# Substitutions in a nanobody against a plant polygalacturonase

The target, a polygalacturonase from Pentapetalae (possibly a single domain): MWWDLWWNRTLKHTRGHLLEIMNSRNILISNLTFRNSPFWTIHPVYCSNVVIKDMTILAPLNAPNTDGIDPDSCTNVCIEDCYIESGDDLVAIKSGWDQYGTSMARPSSNIIIRRVSGTTPTCSGVGIGSEMSGGISNIRVENLHIRNSAAGIRIKTDIGRGGYIENITITNITMDKVKVPLRFSRGADDHPDNGWDPHALPRL

The starting nanobody: QVQLQESGGGLVQAGGSLRLSCAASGSSITSGEVTWYRQAPGKQREWVATMYLTDELEYASSVEGRFTLSRDNAKNTVYLQMNSLKPEDTAVYYCNLWGPRLDYWGQGTQVTVSS

Predicted structure:
Amino acid sequence: MWWDLWWNRTLKHTRGHLLEIMNSRNILISNLTFRNSPFWTIHPVYCSNVVIKDMTILAPLNAPNTDGIDPDSCTNVCIEDCYIESGDDLVAIKSGWDQYGTSMARPSSNIIIRRVSGTTPTCSGVGIGSEMSGGISNIRVENLHIRNSAAGIRIKTDIGRGGYIENITITNITMDKVKVPLRFSRGADDHPDNGWDPHALPRL
Amino acid sequence: QVQLQESGGGLVQAGGSLRLSCAASGSSITSGEVTWYRQAPGKQREWVATMYLTDELEYASSVEGRFTLSRDNAKNTVYLQMNSLKPEDTAVYYCNLWGPRLDYWGQGTQVTVSS
Repeated sequence: MWWDLWWNRTLKHTRGHLLEIMNSRNILISNLTFRNSPFWTIHPVYCSNVVIKDMTILAPLNAPNTDGIDPDSCTNVCIEDCYIESGDDLVAIKSGWDQYGTSMARPSSNIIIRRVSGTTPTCSGVGIGSEMSGGISNIRVENLHIRNSAAGIRIKTDIGRGGYIENITITNITMDKVKVPLRFSRGADDHPDNGWDPHALPRL
Repeated sequence: QVQLQESGGGLVQAGGSLRLSCAASGSSITSGEVTWYRQAPGKQREWVATMYLTDELEYASSVEGRFTLSRDNAKNTVYLQMNSLKPEDTAVYYCNLWGPRLDYWGQGTQVTVSS
């Protein structure tokens, strides 16, 4: 399935859900301004060959769950030249949650995030996980410019996730007033229900 | 070419006020976040205040309550209103327009607060 989404007009407030694109190939999202998303702003899921560029994403700095761009089980993704202000991660790479993610087994891979600038006082410039159950690999973060944020880069996992995180390259990151530049954490302490497997350990 | 021009500096007595201006040309002042920094002789550059693209404002603790940011879109200018000035506010003040492909600085304007 081929989607070529072009948003060349300013979007007004939309109630409810974010921009979510599923099971699509060859996606370009560029030159748009998104404001005041109630949740994750741009969420490509099960997509390939995705370019998201020249975006401005603005949510109140204290608004929880207003992630800027969350590629989820996507391959061959380029996120570049974006400005993001939010109350959650500016970019978060995901690949499914616990048994549902390990069963679907669709990784996020071959993702480059470059020349992304912004501010998230409570969260991270780039987050990897904690929904990583389908696997995450071959991630490059280059020329990230983060100011006034809780973290620069954060890698998150938990027991029950299964999955893997491998081959992460981080270069040329500029941080100003960032509380924790690099952070690894286990025990995200969240699960979708009681059906998770305590023996499904992430491979790092 | 994008240029930023600071103005409004000068000599003022302690307790006085000044209003600094950062006027942009070649780009909209709303294309990125606008930050004021200051640098006193022999010291590192210090963050003072930021106007985010959401119009949220943040101030350094040393100036909060005394300094106020505002913007005039028609003049493509951000202002820093500085009240209750102290000798330790003496510095060259710089504005910065910052974003993905934006990292522009003005030349600075001198603020001198005499006791």

The site lies across target strands and adjoining loops. Tyr83, Glu85 and Arg147 form its core, flanked by nonpolar Leu58 and Leu61 and acidic Asp54 and Asp81. The nanobody engages it mainly through CDR2 and CDR3. Numbering is sequential along each chain, rather than by an antibody scheme.

However plausible they look, the structures and binding effects here are computed, not measured. Each mutant is compared with the reference, the best design so far, initially the starting nanobody.

## Tyr52Asp and Gly99Ser

In CDR2, Tyr52 rests against target Leu61, Glu85 and Thr119 and hydrogen-bonds to Asn148. Gly99 in CDR3 grazes target Tyr83 and Ser117. The double mutant is predicted to bind worse and cannot be placed reliably. Losing the ring may matter, but the two effects are inseparable.

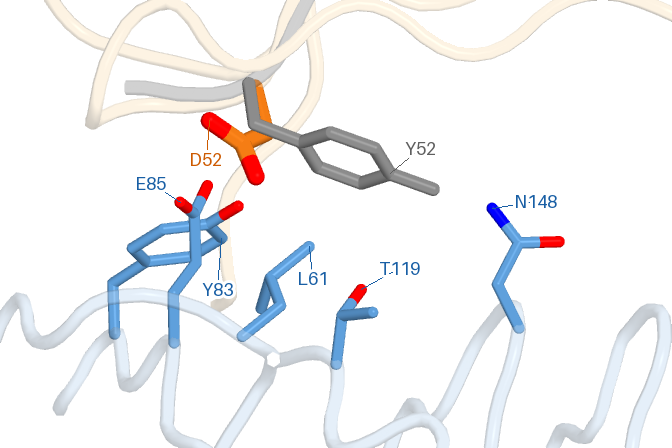
Tyr52Asp overlaid on the reference pose, with the old side chain gray, the new one orange, and target residues including Leu61, Glu85 and Asn148 blue. Each close-up shows one of several predicted models, with close polar atoms joined by dashes; the text counts only contacts that most of the models share.

## Glu56Pro

Glu56 in CDR2 touches target Pro60 and Leu61 and hydrogen-bonds to the Leu61 backbone, close to the like charge of Glu85. Proline is computed to be unfavorable. The pose is uncertain, but its ring cannot make that side-chain bond and may distort the loop.

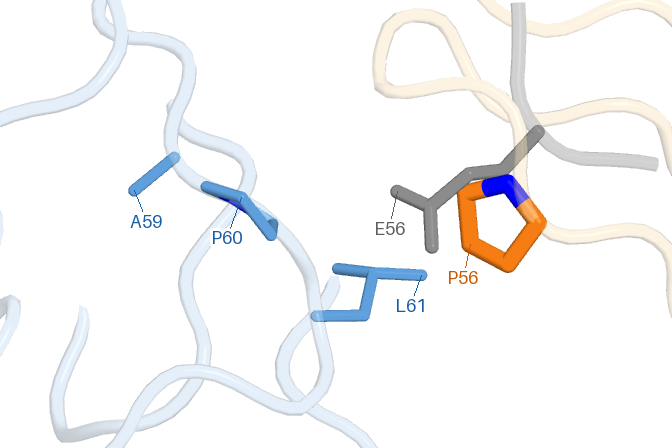
Glu56Pro beside target Ala59, Pro60 and Leu61.

## Glu33Trp

Glu33 in CDR1 hydrogen-bonds to target Tyr83 and forms a salt bridge with Arg147, while sitting near acidic Glu85. With tryptophan the modelled interface deteriorates. No dependable pose emerges; the indole may simply be too bulky here.

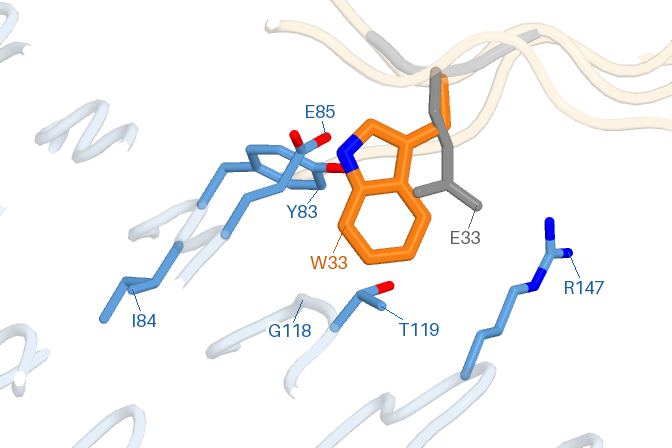
Glu33Trp overlaid on the reference pose, among target Tyr83, Glu85 and Arg147.

## Asn96Phe

Asn96 in CDR3 hydrogen-bonds to target Arg147. This mutant is predicted to bind worse, with its placement unresolved. Phenylalanine cannot accept that bond and probably crowds the arginine.

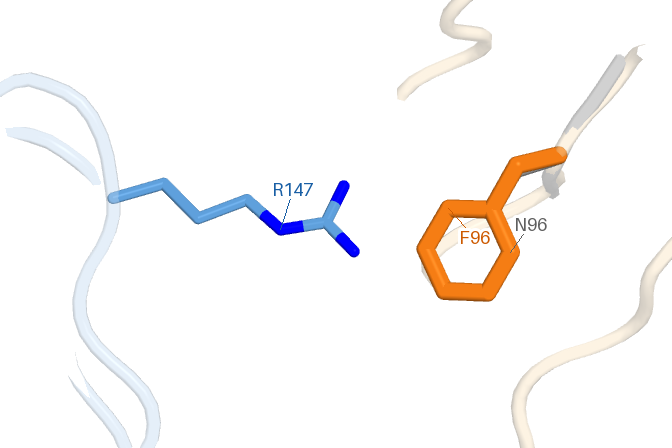
Asn96Phe overlaid on the reference pose, beside target Arg147.

## Leu53Arg

Leu53 in CDR2 lies against target Leu58 and Tyr83, and its backbone hydrogen-bonds to Glu85. The substitution is computed to be unfavorable. New contacts cannot be assigned, but a long, charged side chain seems ill suited to this nonpolar patch.

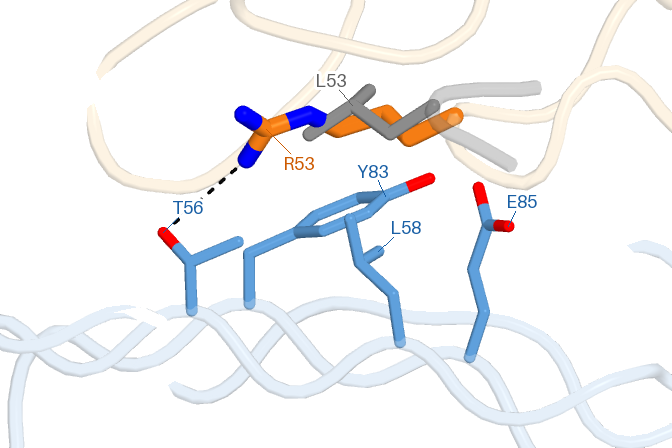
Leu53Arg with target Leu58, Tyr83 and Glu85.

## Tyr52Phe and Asn96Asp

Tyr52 and Asn96 hydrogen-bond to target Asn148 and Arg147, respectively. The modelled interface deteriorates, leaving no trustworthy pose. Although aspartate could in principle pair with the arginine, either its charge or the missing tyrosine hydroxyl might be responsible.

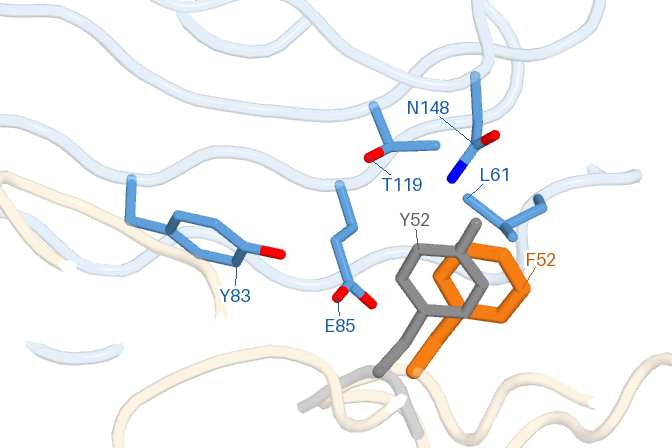
Tyr52Phe with target Leu61, Glu85, Thr119 and Asn148.

## Thr35Asp and Pro100Ile

Thr35 in CDR1 just reaches target Arg147, while Pro100 in CDR3 sits on target Cys82 and Tyr83. Predicted binding is about the same, so neither substitution is kept. Asp35 gains a salt bridge to the arginine and Ile100 preserves proline's contacts, but binder Thr54 loses its packing against target Glu85. Gains and losses may cancel.

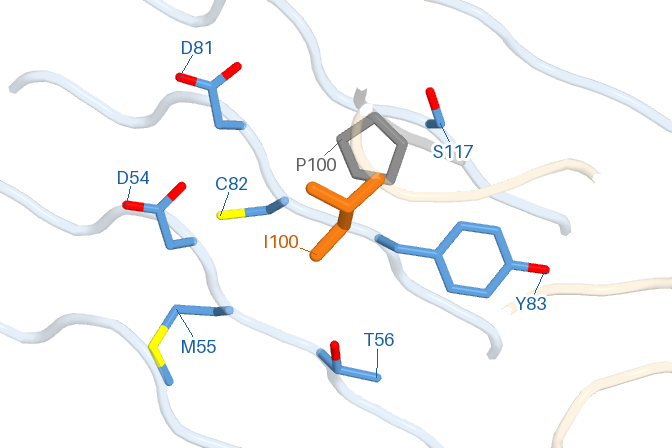
Pro100Ile near target Cys82 and Tyr83.

## Gly99Pro and Arg101Tyr

Gly99 makes little contact, whereas Arg101 in CDR3 forms salt bridges with target Asp54 and Asp81. Together the substitutions are computed to be unfavorable, and the pose is unclear. Lost charge pairing or a constrained backbone could each explain it.

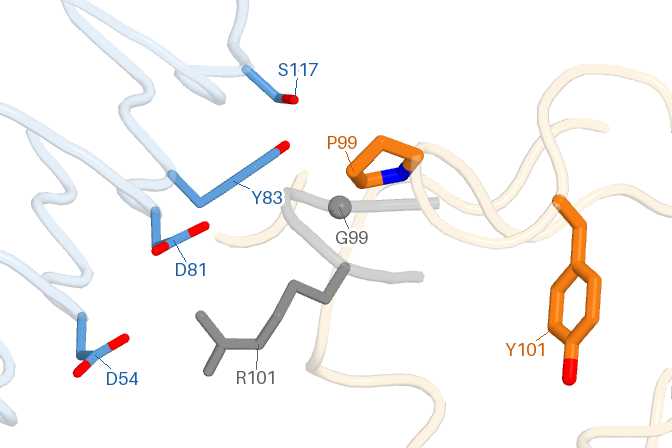
Gly99Pro and Arg101Tyr with target Asp54, Asp81, Tyr83 and Ser117.

## Thr54Ser

Thr54 in CDR2 touches target Leu58 and Glu85, hydrogen-bonding to the latter through both backbone and side chain. The serine mutant is predicted to bind better and becomes the reference. Both bonds survive, although the local packing goes. Elsewhere, binder Glu33 now packs against target Tyr83, and binder Pro100 against target Ser117. Removing the methyl group may let the nanobody settle more closely.

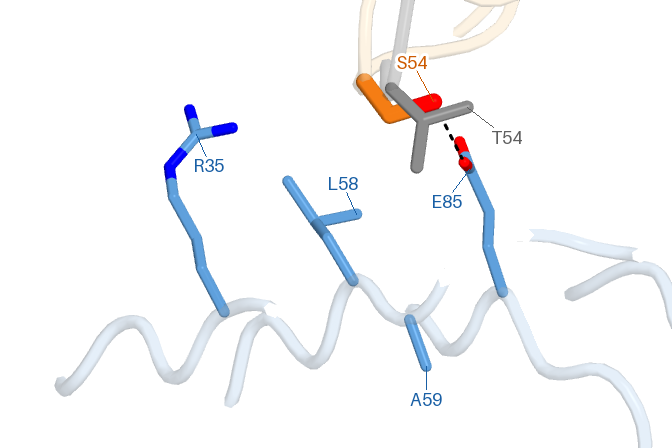
Thr54Ser beside target Leu58 and Glu85.

## Ser54Lys

The new Ser54 holds target Glu85 through its backbone and hydroxyl. With lysine, the modelled interface deteriorates sharply and no reliable placement remains. Despite the complementary charge, lysine is probably too long to reproduce that close geometry.

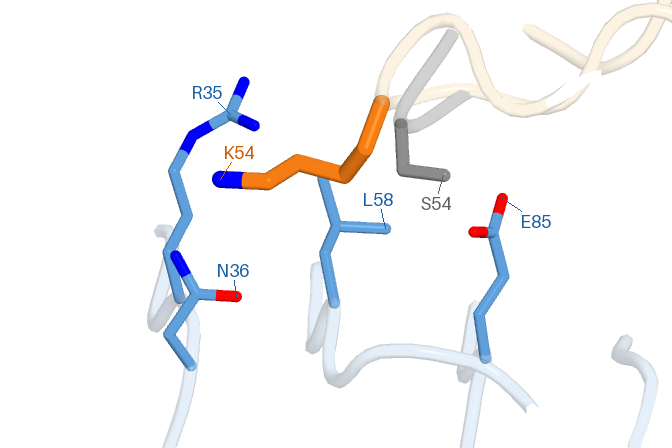
Ser54Lys overlaid on the reference pose, near target Leu58 and Glu85.

## Leu53Ile and Arg101Leu

Leu53 covers target Leu58 and Tyr83. Arg101 pairs with target Asp54 and Asp81, though it also lies near Arg115. This mutant is predicted to bind far worse, without a credible pose. Removing the positive charge is a likely cost, but isoleucine's different branching may contribute.

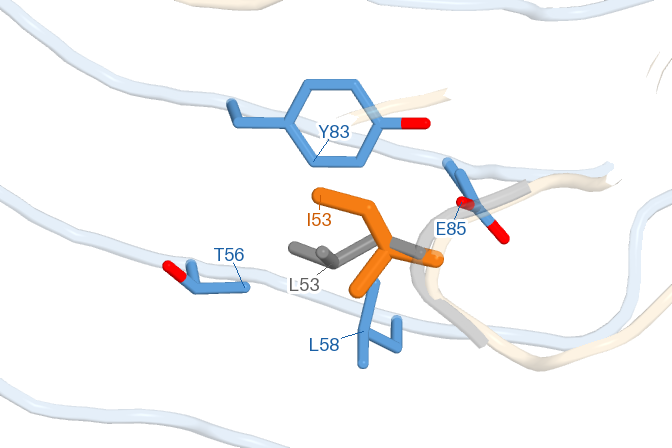
Leu53Ile with target Leu58, Tyr83 and Glu85.

## Asn96Tyr

Asn96 still hydrogen-bonds to target Arg147. Tyrosine is computed to be strongly unfavorable, and its contacts are unresolved. As with phenylalanine, an aromatic ring appears too large, and a hydroxyl offers no rescue.

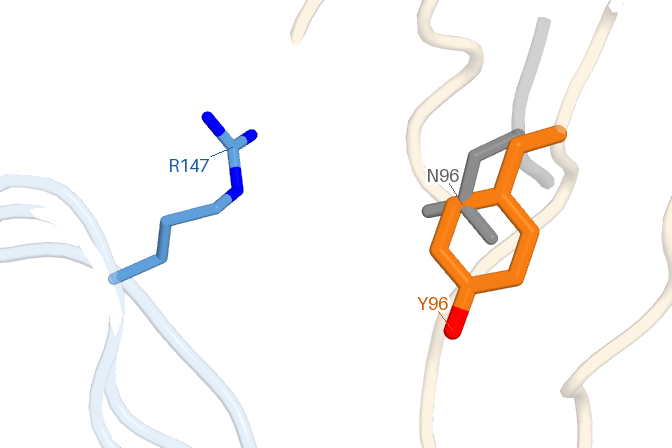
Asn96Tyr beside target Arg147.

## Glu56Asp

Glu56 lies against target Leu61 and bonds to its backbone. The mutant with the shorter acid is predicted to bind worse. Asp56 retains the hydrogen bond but loses the packing, suggesting that glutamate's extra methylene provides useful contact.

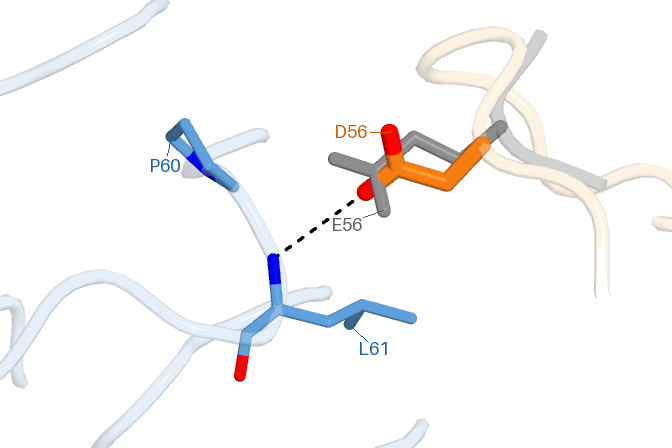
Glu56Asp with target Pro60 and Leu61.

## Pro100Arg

Pro100 now touches target Asp81, Cys82, Tyr83 and Ser117. The modelled interface improves, and Arg100 joins Ser54 in the reference. The arginine lies along target Asp54, Asp81 and Cys82, hydrogen-bonding to Thr56 and the backbones of Asp54 and Met55. Its reach and hydrogen-bond donors probably suit this acidic edge, outweighing the lost packing of binder Glu33 against target Tyr83.

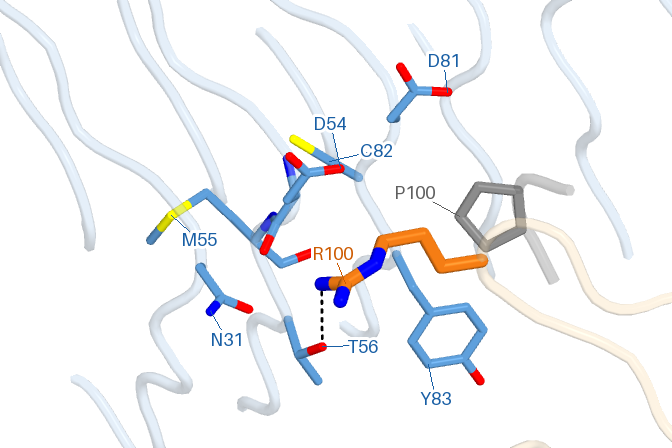
Pro100Arg among target Asp54, Met55, Thr56, Asp81 and Cys82.

## Gly99Met

Gly99 only brushes target Tyr83 and Ser117. Methionine is computed to be highly unfavorable, and the complex has no well-defined pose. Sparse contact need not mean spare room, and the loop may depend on glycine's small size or flexibility.

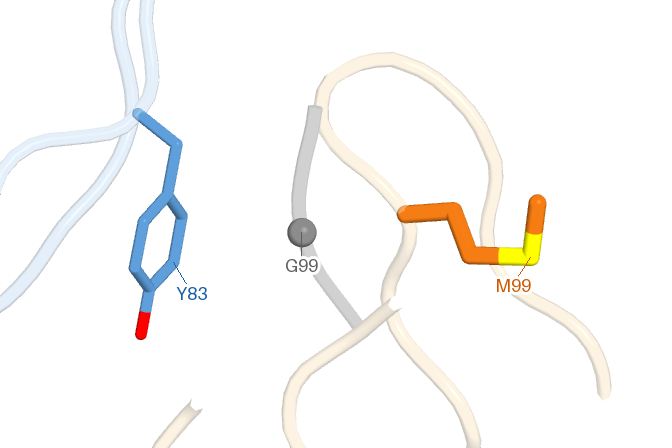
Gly99Met beside target Tyr83.

## Glu33Ala and Glu58Lys

Glu33 bonds to target Tyr83 and Arg147 but remains near Glu85, while binder Glu58 in CDR2 scarcely meets target Asn148. The mutant is predicted to bind better, and both substitutions are carried forward. Ala33 and Lys58 merely graze target Tyr83 and Leu61, respectively. Binder Asp103 takes over the salt bridge to target Arg147, and binder Arg100 loses its bond to target Met55. Reduced repulsion from the acidic site is plausible, but neither substitution can be credited alone.

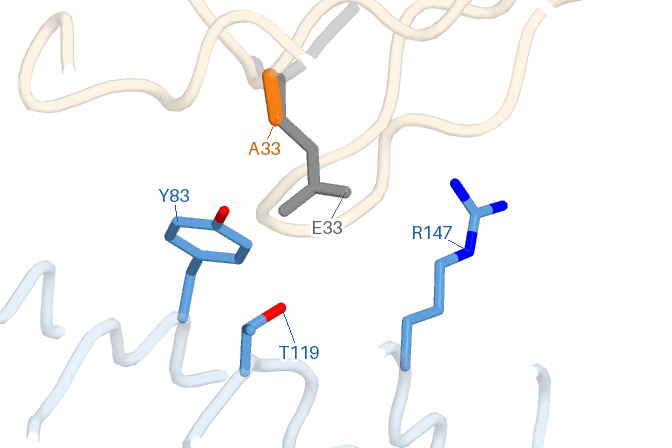
Glu33Ala with target Tyr83, Thr119 and Arg147.

## Gly99Asn

Gly99 remains at the fringe of target Tyr83 and Ser117. On substitution, the modelled interface deteriorates. Asn99 packs against target Tyr83 and binder Arg100 gains bonds to the backbones of target Met55 and Asp81, but binder Arg101 approaches target Arg115. Repulsion or loop strain may outweigh the gains; the contacts do not settle it.

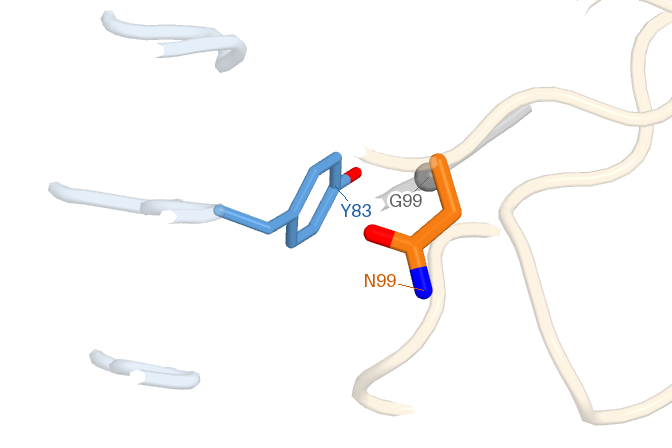
Gly99Asn beside target Tyr83.

## Arg101Lys

Arg101 bridges target Asp54 and Asp81. Lysine is computed to be roughly neutral, so arginine stays. Lys101 keeps the salt bridge to target Asp54 but only packs against Asp81, suggesting that positive charge matters more than the exact pairing.

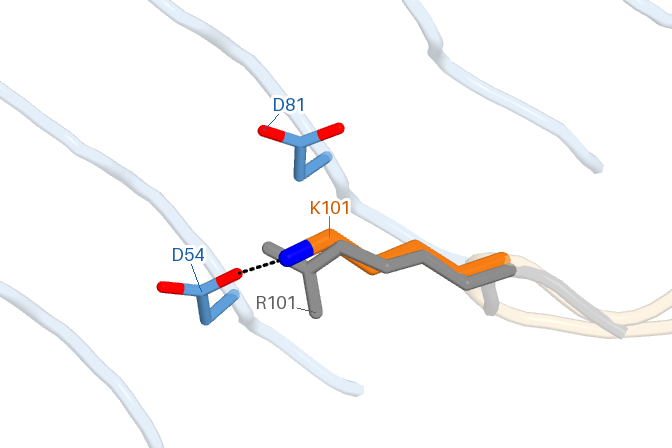
Arg101Lys with target Asp54 and Asp81.

## The final design and what the target favors

The best design carries Glu33Ala, Thr54Ser, Glu58Lys and Pro100Arg. It is predicted to bind far better than the starting nanobody, although confidence in its modelled interface is only moderate.

Its sequence: QVQLQESGGGLVQAGGSLRLSCAASGSSITSGAVTWYRQAPGKQREWVATMYLSDELKYASSVEGRFTLSRDNAKNTVYLQMNSLKPEDTAVYYCNLWGRRLDYWGQGTQVTVSS

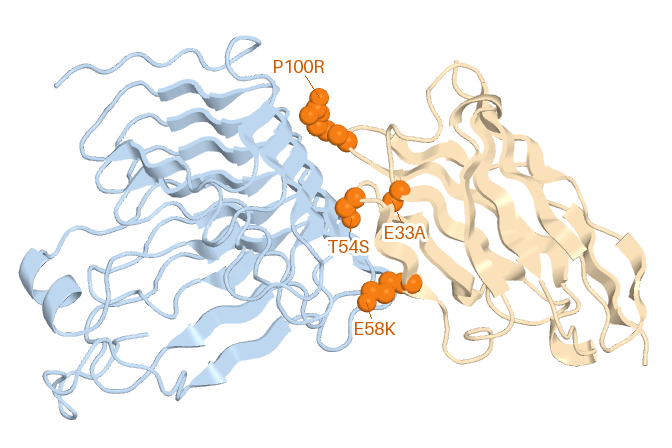
The final complex, with the target pale blue, the binder pale orange and the substituted side chains as orange spheres.

In CDR2, the predictions favor aromatic Tyr52 against target Leu61 and nonpolar Leu53 against target Leu58 and Tyr83. They prefer a small hydroxyl side chain at position 54 for target Glu85, and glutamate's length at 56 for target Leu61.

In CDR3, they favor compact, polar Asn96 beside target Arg147, glycine at 99, and arginine at 100 with arginine or lysine at 101 along the target's acidic edge. Binder Glu33 appears dispensable, at least alongside Lys58, when Asp103 pairs with target Arg147. Binder Trp98 spans target Tyr83, His145 and Arg147, while framework Tyr37 and Trp47 meet target Asp176 and Lys177; these three aromatics contribute contacts, but no mutant tests them.

The predictions argue against large side chains at binder positions 33, 54 and 96, arginine at 53, proline or aspartate at 56, and replacing Gly99. Removing the charge at 101 or altering Tyr52 also looks costly, though that evidence comes only from double mutants.